# A minibinder against the leucine-responsive regulatory protein

## The starting interface

The starting design is a 63-residue minibinder that lays a helix and a strand against the leucine-responsive regulatory protein. All structures and binding outcomes described here are computed, not measured.

Target: MTEIGLDRTDRKILAELQRDGRLSNQELAERVSLSPSPCLRRVRRLEEQGYIKRYAALVDAKKVGLGLLAYVTIRLNKHVGGSHAPMADFHSDVQLWPEVVECYAMSGDMDYLLRIQVEDLAHFSRFAMDTLMLHPAVVDMKSFFALQQIKETTELRV

Starting design: MSEEEREEKRKFYEEALKLYEEWLRYSKNPETREFLEREKKLVEEAYRKGDFNSPVVFYFEKA

In silico complex, binder last:
């Protein structure tokens, strides 16, 4: 089924750019069987319409010394009065922590799930004890470590 | 698993065991201490057997 707003050529453009965002317009056009001008117009439209939200380099974490991936569950103090809500404070504060690369409010028995990328267990321990557990809203945490990354991809099948 | 990957995992488990000791010294909460003691024993056993696929889990609850 073809979605409204994306034709087959648009889908090919998205597929190619997800694999290599540094393709020149000429290279991209060749791969999707367009001349450069209509290809460029399609790419600009896909960007303008939000199908392509941004371009960024993907960094090899081990090569830059951030070889430990952890997932941490957090429980917050749920009894909050007034305008000093600990959850809003936590949302604001988590934005400032470079160790945290993803943070989700969760359904179920945990309040938040953090994806944490750090150097090693010593770095993890300092962050957990000196930042997470010192945060007034945090009641407890539980951590899990990735022992092996079996699959990782940013590509979405379109 | 390659020999390099196995050595990296061995070091990870060695560091985890040191960290359990550190967190046990820091925690006063009885439930946190019980959790850490149990997990430490499991990690010690896995390390001794060379089973570097066993989970490593840390837990901390404020007193």
């Amino acid at each position: 089924m073809t979605e409204i707003g994306l034709d087959r050529t648009d889908r090919k453009i998205l597929a190619e750019l997800q694999r290599d965002g540094r393709l020149s317009n000429q290279e991209l056009a060749e791969r999707v069987s367009l001349s450069p001008s209509p290809c460029l117009r399609r790419v600009r439209r896909l960007e303008e319409q939000g199908y392509i939200k941004r371009y960024a380099a993907l960094v090899d974490a081990k090569k830059v010394g951030l070889g430990l991936l952890a997932y941490v569950t957090i429980r917050l103090n749920k009894h909050v009065g007034g305008s000093h809500a600990p959850m809003a404070d936590f949302h604001s504060d988590v934005q400032l922590w470079p160790e945290v690369v993803e943070c989700y409010a969760m359904s179920g028995d945990m309040d938040y799930l953090l994806r944490i990328q750090v150097e090693d267990l010593a770095h993890f321990s300092r962050f957990a004890m000196d930042t997470l557990m010192l945060h007034p809203a945090v009641v407890d945490m539980k951590s899990f470590f990735a022992l092996q990354q079996i699959k990782e991809t940013t590509e979405l099948r379109v | 698993m390659s020999e390099e990957e196995r050595e990296e995992k061995r070091k990870f488990y060695e560091e985890a065991l040191k960290l359990y000791e550190e967190w046990l010294r820091y925690s006063k909460n009885p439930e946190t201490r019980e959790f850490l003691e149990r997990e430490k024993k499991l990690v010690e056993e896995a390390y001794r057997k060379g089973d570097f696929n066993s989970p490593v889990v840390f837990y901390f609850e404020k007193a």

The binder's first helix sets Phe12, Leu19, Trp23 and Tyr26 against a largely nonpolar surface, and its Glu8 forms a salt bridge with target Lys62. The binder's strand pairs with a target strand through backbone hydrogen bonds to Met141 and Ser143. Its second helix supplies Phe35, which rests on target Lys142.

## The terminal loop and the helix face

The first step combines Y13M, F35Y and K62R, and the variant is predicted to be affinity-lowering. In the binder's terminal loop, Arg62 keeps the lysine's hydrogen bonds but loses its packing against target Met133 and Val138. Binder Tyr35 only grazes target Lys142, and Met13, on the first helix, gives up a marginal contact with target Leu147. No single swap can be blamed.

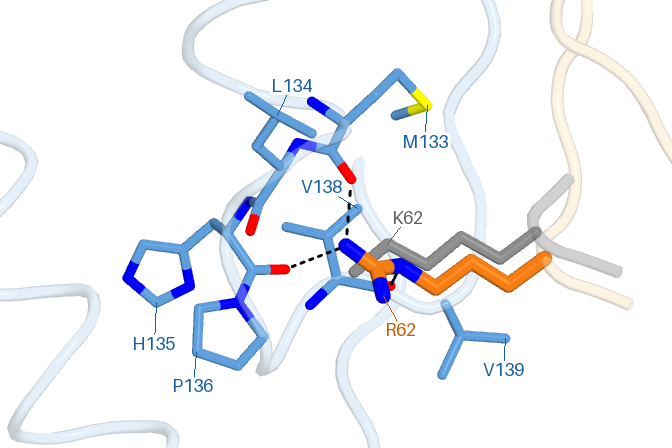
K62R beside target Met133, His135, Val138 and Val139, with the old side chain gray, the new one orange and target residues blue. Each close-up shows one of several predicted models, with close polar atoms joined by dashes; only those that persist from model to model count as bonds in the text.

The F12L, W23Q and V56N variant's predicted binding falls far short of the running best. Binder Phe12 and Trp23 ordinarily cover much of the nonpolar surface, while loop residue Val56 meets target Phe145. The variant cannot be placed reliably on the target, so its contacts are unknown, although removing so much hydrophobic bulk is a plausible cause.

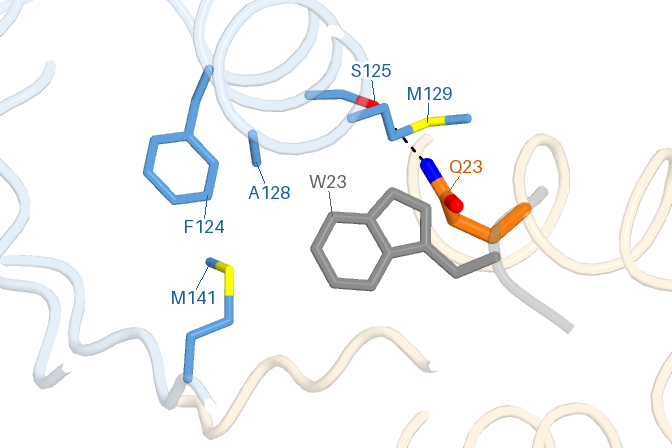
W23Q with target Phe124, Ser125, Ala128, Met129 and Met141.

With K62S, the binder likely ranks below the running best. Serine still hydrogen-bonds to the target backbone at Val138 and Val139, but the bonds to target Met133 and His135 disappear along with the packing. Lysine's length appears to matter for reaching into this target loop.

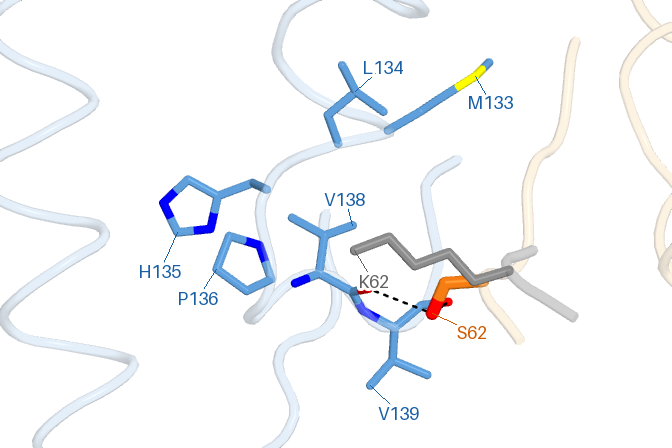
K62S with the target segment from Met133 to Val139.

Variant F12Y is predicted to be strongly affinity-lowering. Binder Phe12 nestles among target Leu68, Leu121, Phe145 and Leu147, whereas tyrosine retains only Leu121. The added hydroxyl probably fits poorly in this nonpolar site and displaces the ring.

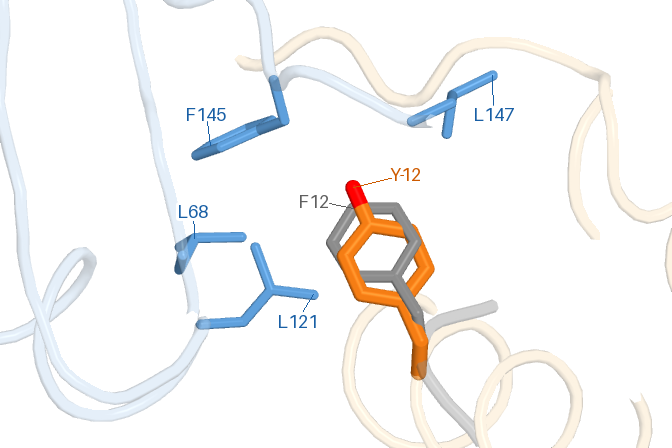
F12Y with target Leu68, Leu121, Phe145 and Leu147.

The Y26R, S54V and V57I variant's modelled binding parallels the running best. On the first helix, Arg26 lies against target Met129 as tyrosine does. In the loop before the binder's strand, Ile57 preserves contact with target Lys142 and Phe144, and Val54 loses only a faint touch on target Leu147. The swaps seem tolerated together, but are not carried forward.

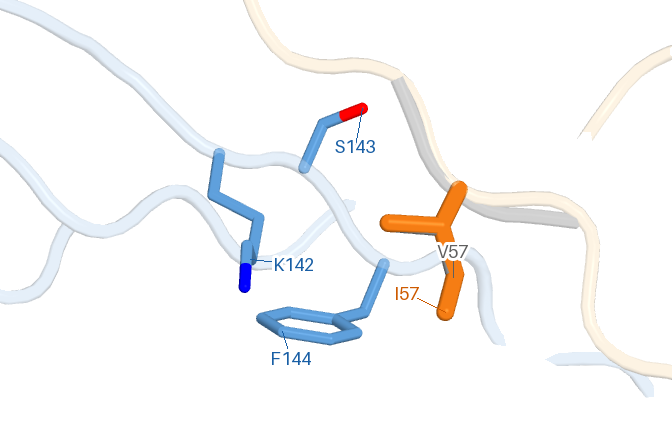
V57I with target Lys142, Ser143 and Phe144.

With L19R, the design is expected to bind less well than the running best. This first-helix position stays on target Leu121 but trades Ser125 for Ala122. Binder Trp23 also loses target Phe124, and binder Phe60 loses target Met129, suggesting that a long, charged side chain unsettles the surrounding packing.

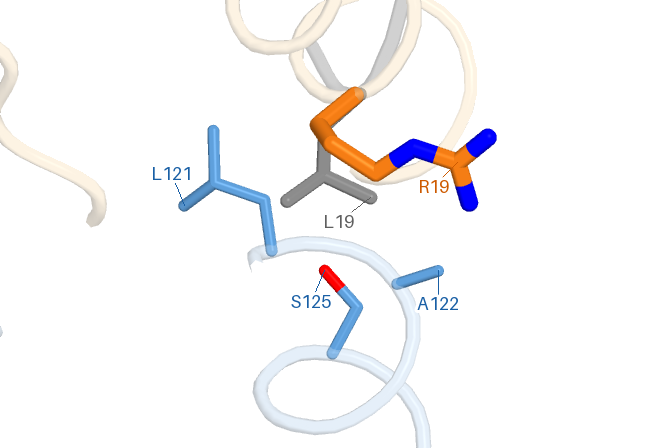
L19R with target Leu121, Ala122 and Ser125.

## The paired strand and surrounding aromatics

Variant Y59L is computed to lower affinity sharply. On the binder's strand, Tyr59 lies across target Asp140 and Lys142 and hydrogen-bonds to the aspartate. Leucine merely brushes target Met141 and Lys142, and binder Phe35 also loses its contact with that lysine. A flat ring may cover these side chains better than a shorter, branched group.

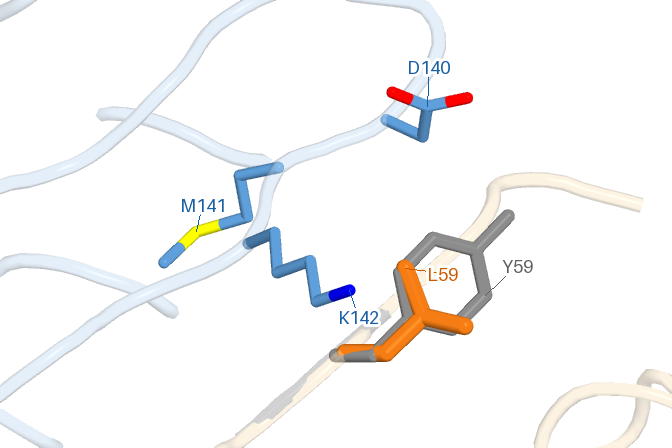
Y59L with target Asp140, Met141 and Lys142.

The W23F, E39S and S54L variant greatly underperforms the running best in predicted binding. Binder Phe23 contacts only target Ser125, losing tryptophan's hydrogen bond to it and the packing against target Phe124, Ala128, Met129 and Met141. Binder position 39, on the second helix, stays off the target, and position 54 remains marginal. The smaller ring is thus the likeliest cause, though this step does not isolate it.

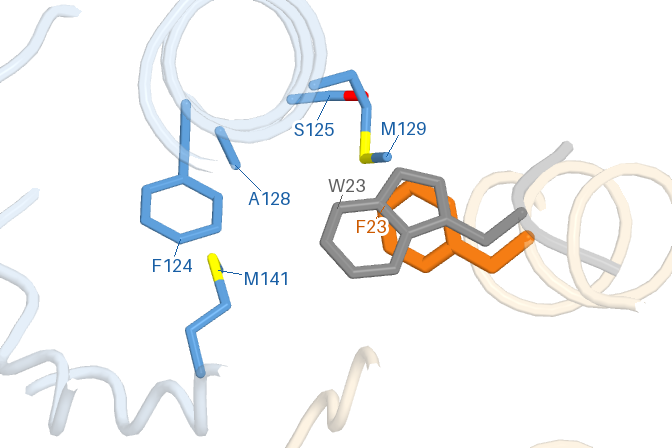
W23F with target Phe124, Ser125, Ala128, Met129 and Met141.

With F35W, the binder likely ranks below the running best. The larger ring still rests on target Lys142, but binder Tyr59 loses its hydrogen bond to target Asp140, and binder Tyr26 leaves target Met129. The extra bulk may shift other side chains without adding a useful contact.

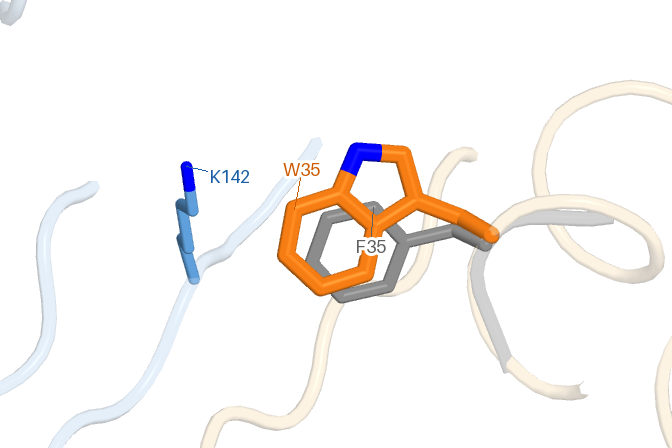
F35W with target Lys142.

Variant E61K is predicted to be affinity-enhancing. Glu61, on the binder's strand, places a negative charge close to target Asp140. Lysine keeps the packing and removes that repulsion, which probably outweighs its own proximity to the positive target Arg75, even though no salt bridge appears. E61K is carried forward into the running best.

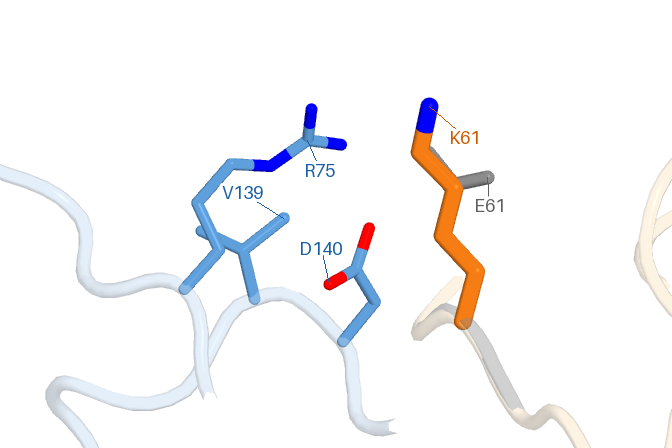
E61K with target Arg75, Val139 and Asp140.

Adding Y26Q, F35W and Y59R gives predicted binding that trails the new running best. Binder Arg59 gains a salt bridge with target Asp140 but sits near the like charge of target Lys142. Binder Trp35 leaves that lysine and only skims Asp140, while binder Gln26 scarcely reaches target Met129. The salt bridge apparently cannot offset the combined costs.

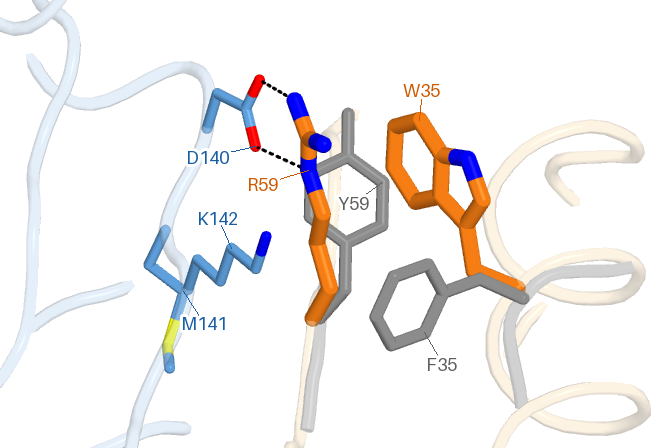
Y59R and F35W with target Asp140, Met141 and Lys142.

With F58Q, the design likely ranks far below the running best as a binder. Glutamine maintains strand pairing with target Ser143 and hydrogen-bonds to it through its side chain, but loses the ring's contact with target Phe145. Binder Trp23 moves onto Phe145 and away from target Phe124, Ala128 and Met141, suggesting that Phe58 helps hold the tryptophan in place.

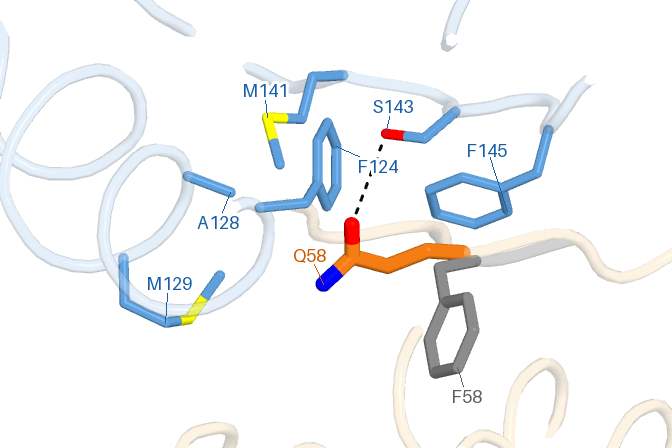
F58Q with target Phe124, Met141, Ser143 and Phe145.

## Contacts from the two helices

Variant Y13W is modelled as affinity-lowering. On the binder's first helix, tryptophan turns tyrosine's glancing contact with target Leu147 into fuller packing, and binder Phe58 gains a backbone hydrogen bond to target Ser143. These contacts do not explain the decline.

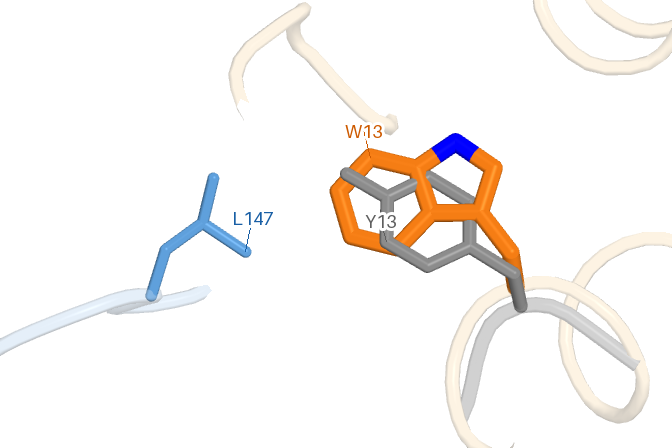
Y13W with target Leu147.

The L19Q variant's computed binding underperforms the running best. Glutamine meets target Leu121 and Ala122 and hydrogen-bonds to Ser125. Despite some new packing elsewhere, binder Tyr59 loses its bond to target Asp140, and binder Phe60 loses target Met129. As with arginine, a polar replacement here seems to disturb contacts on the strand.

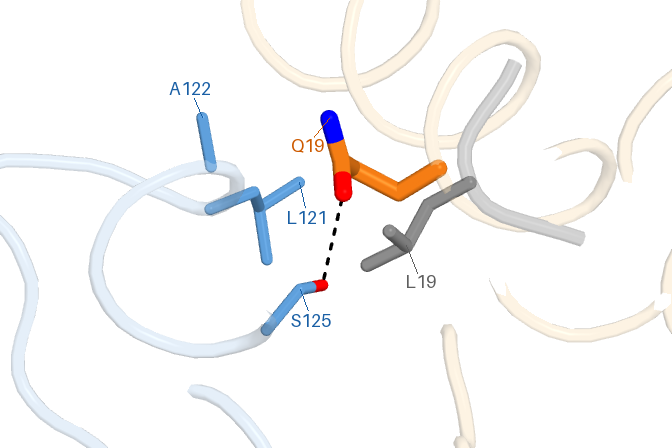
L19Q with target Leu121, Ala122 and Ser125.

With F35Q, the binder is expected to rank far below the running best. Glutamine makes no lasting contact where phenylalanine covers target Lys142. Binder Trp23 also loses target Phe124 and Met141, and binder Phe60 loses Met129. The ring on the second helix may therefore brace the wider interface.

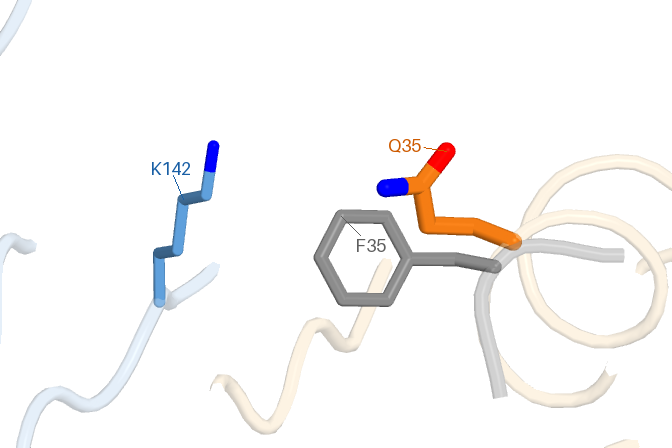
F35Q with target Lys142.

## The surface shared by helix and strand

The variant with E15A, Y59F and F60M is predicted to be affinity-enhancing. On the first helix, Ala15 keeps the contact with target Leu121. On the binder's strand, Phe59 still covers target Asp140 and Lys142 without tyrosine's hydrogen bond, while Met60 retains packing against target Met129 and Met133 and backbone pairing with Met141. Binder Phe58 regains a backbone hydrogen bond to target Ser143.

These modest changes do not reveal which swap is responsible, but they suggest that the ring at position 59 matters more than the hydroxyl. All three swaps join E61K in the running best.

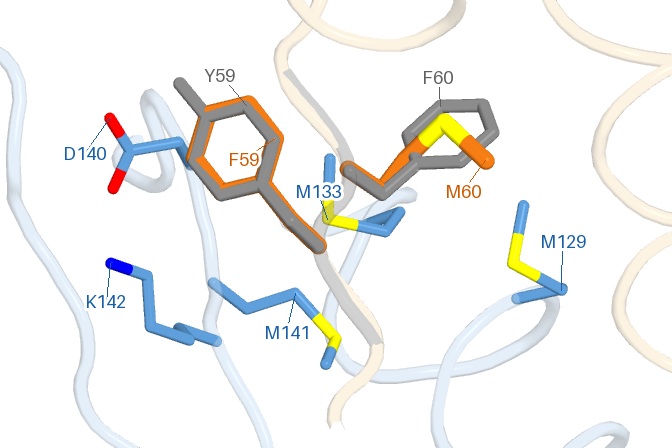
F60M and Y59F with target Met129, Met133, Asp140, Met141 and Lys142.

The F58W variant's predicted binding falls far behind the running best. Binder Trp58 leaves target Phe145 and spreads over Phe124, Ala128, Met129, Met141 and Ser143. Binder Trp23, in turn, loses Phe124, Ala128 and Met141. The two tryptophans appear to compete for one site, so the new contacts come at the expense of established ones.

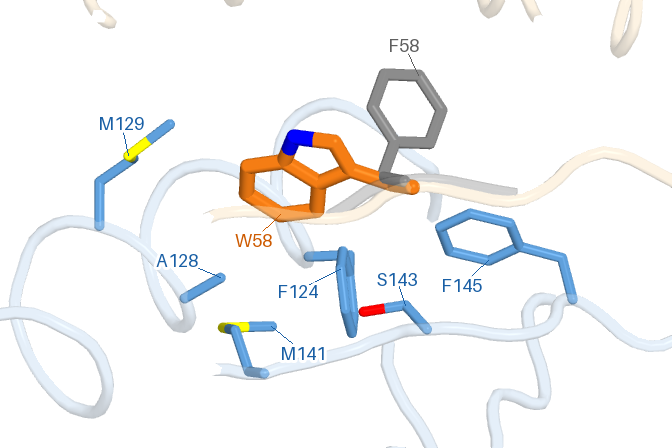
F58W with target Phe124, Ala128, Met129, Met141, Ser143 and Phe145.

With F12L alone, the binder likely ranks below the running best. Leucine holds target Leu121 but loses Leu68, Phe145 and Leu147, although binder Lys9 picks up Leu147. Together with F12Y, this step suggests that the site favors both the reach of a ring and a wholly nonpolar side chain.

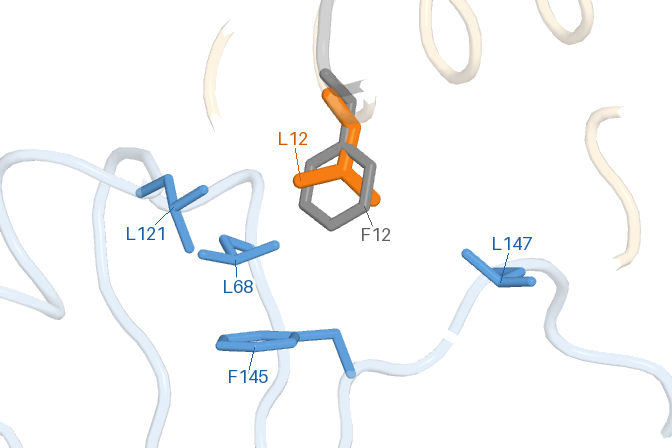
F12L with target Leu68, Leu121, Phe145 and Leu147.

The variant with Y13E, L19F and K61R is computed to be strongly affinity-lowering. Binder Glu13 loses touch with target Leu147, while binder Arg61 adds a salt bridge to target Asp140 and remains near Arg75. Binder Phe19 extends to target Phe124 and Phe145 as binder Trp23 leaves Phe124, and binder Phe35 and Val57 both lose target Lys142. Crowding by the new ring is plausible, but the three effects cannot be separated.

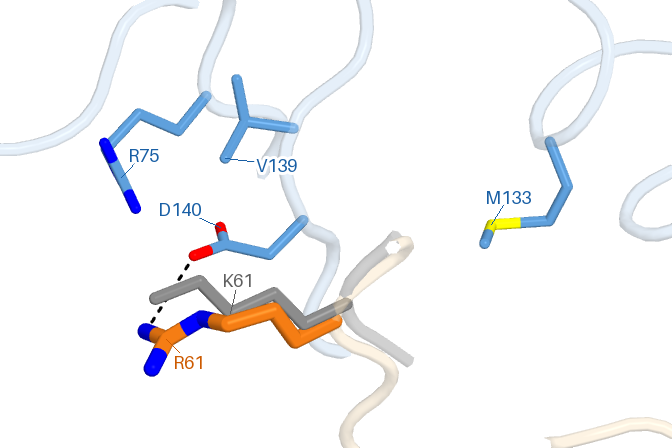
K61R with target Arg75, Met133, Val139 and Asp140.

## The resulting interface

The overall best design carries E15A, Y59F, F60M and E61K. It is predicted to bind far better than the starting design, and its interface is modelled with confidence.

Final design: MSEEEREEKRKFYEAALKLYEEWLRYSKNPETREFLEREKKLVEEAYRKGDFNSPVVFFMKKA

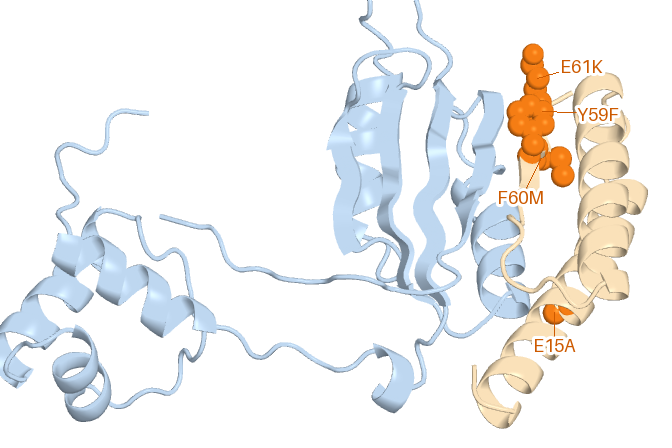
The final complex, with the target pale blue, the binder pale orange and side chains that differ from the start as orange spheres.

The predictions favor a binder that pairs its strand with target Met141 and Ser143 and fills the adjacent nonpolar surface with closely fitted side chains. Binder Phe12, Leu19, Trp23 and Phe58 carry that packing, with Phe35 over target Lys142. Along the binder's strand, they favor an aromatic ring at 59, a nonpolar residue such as methionine at 60, and lysine over glutamate at 61, beside target Asp140. Lysine at binder position 62 reaches the backbone of the target loop. Alanine is accommodated at 15, and positions 26, 54 and 57 appear to allow some variation.

The predictions disfavor polar replacements at binder positions 12, 19, 35 and 58, leucine in place of the rings at 12 and 59, a short side chain at 62, and tryptophan at 13, 35 or 58. Above all, they favor keeping Trp23 and its neighbors seated over gaining a contact that displaces them.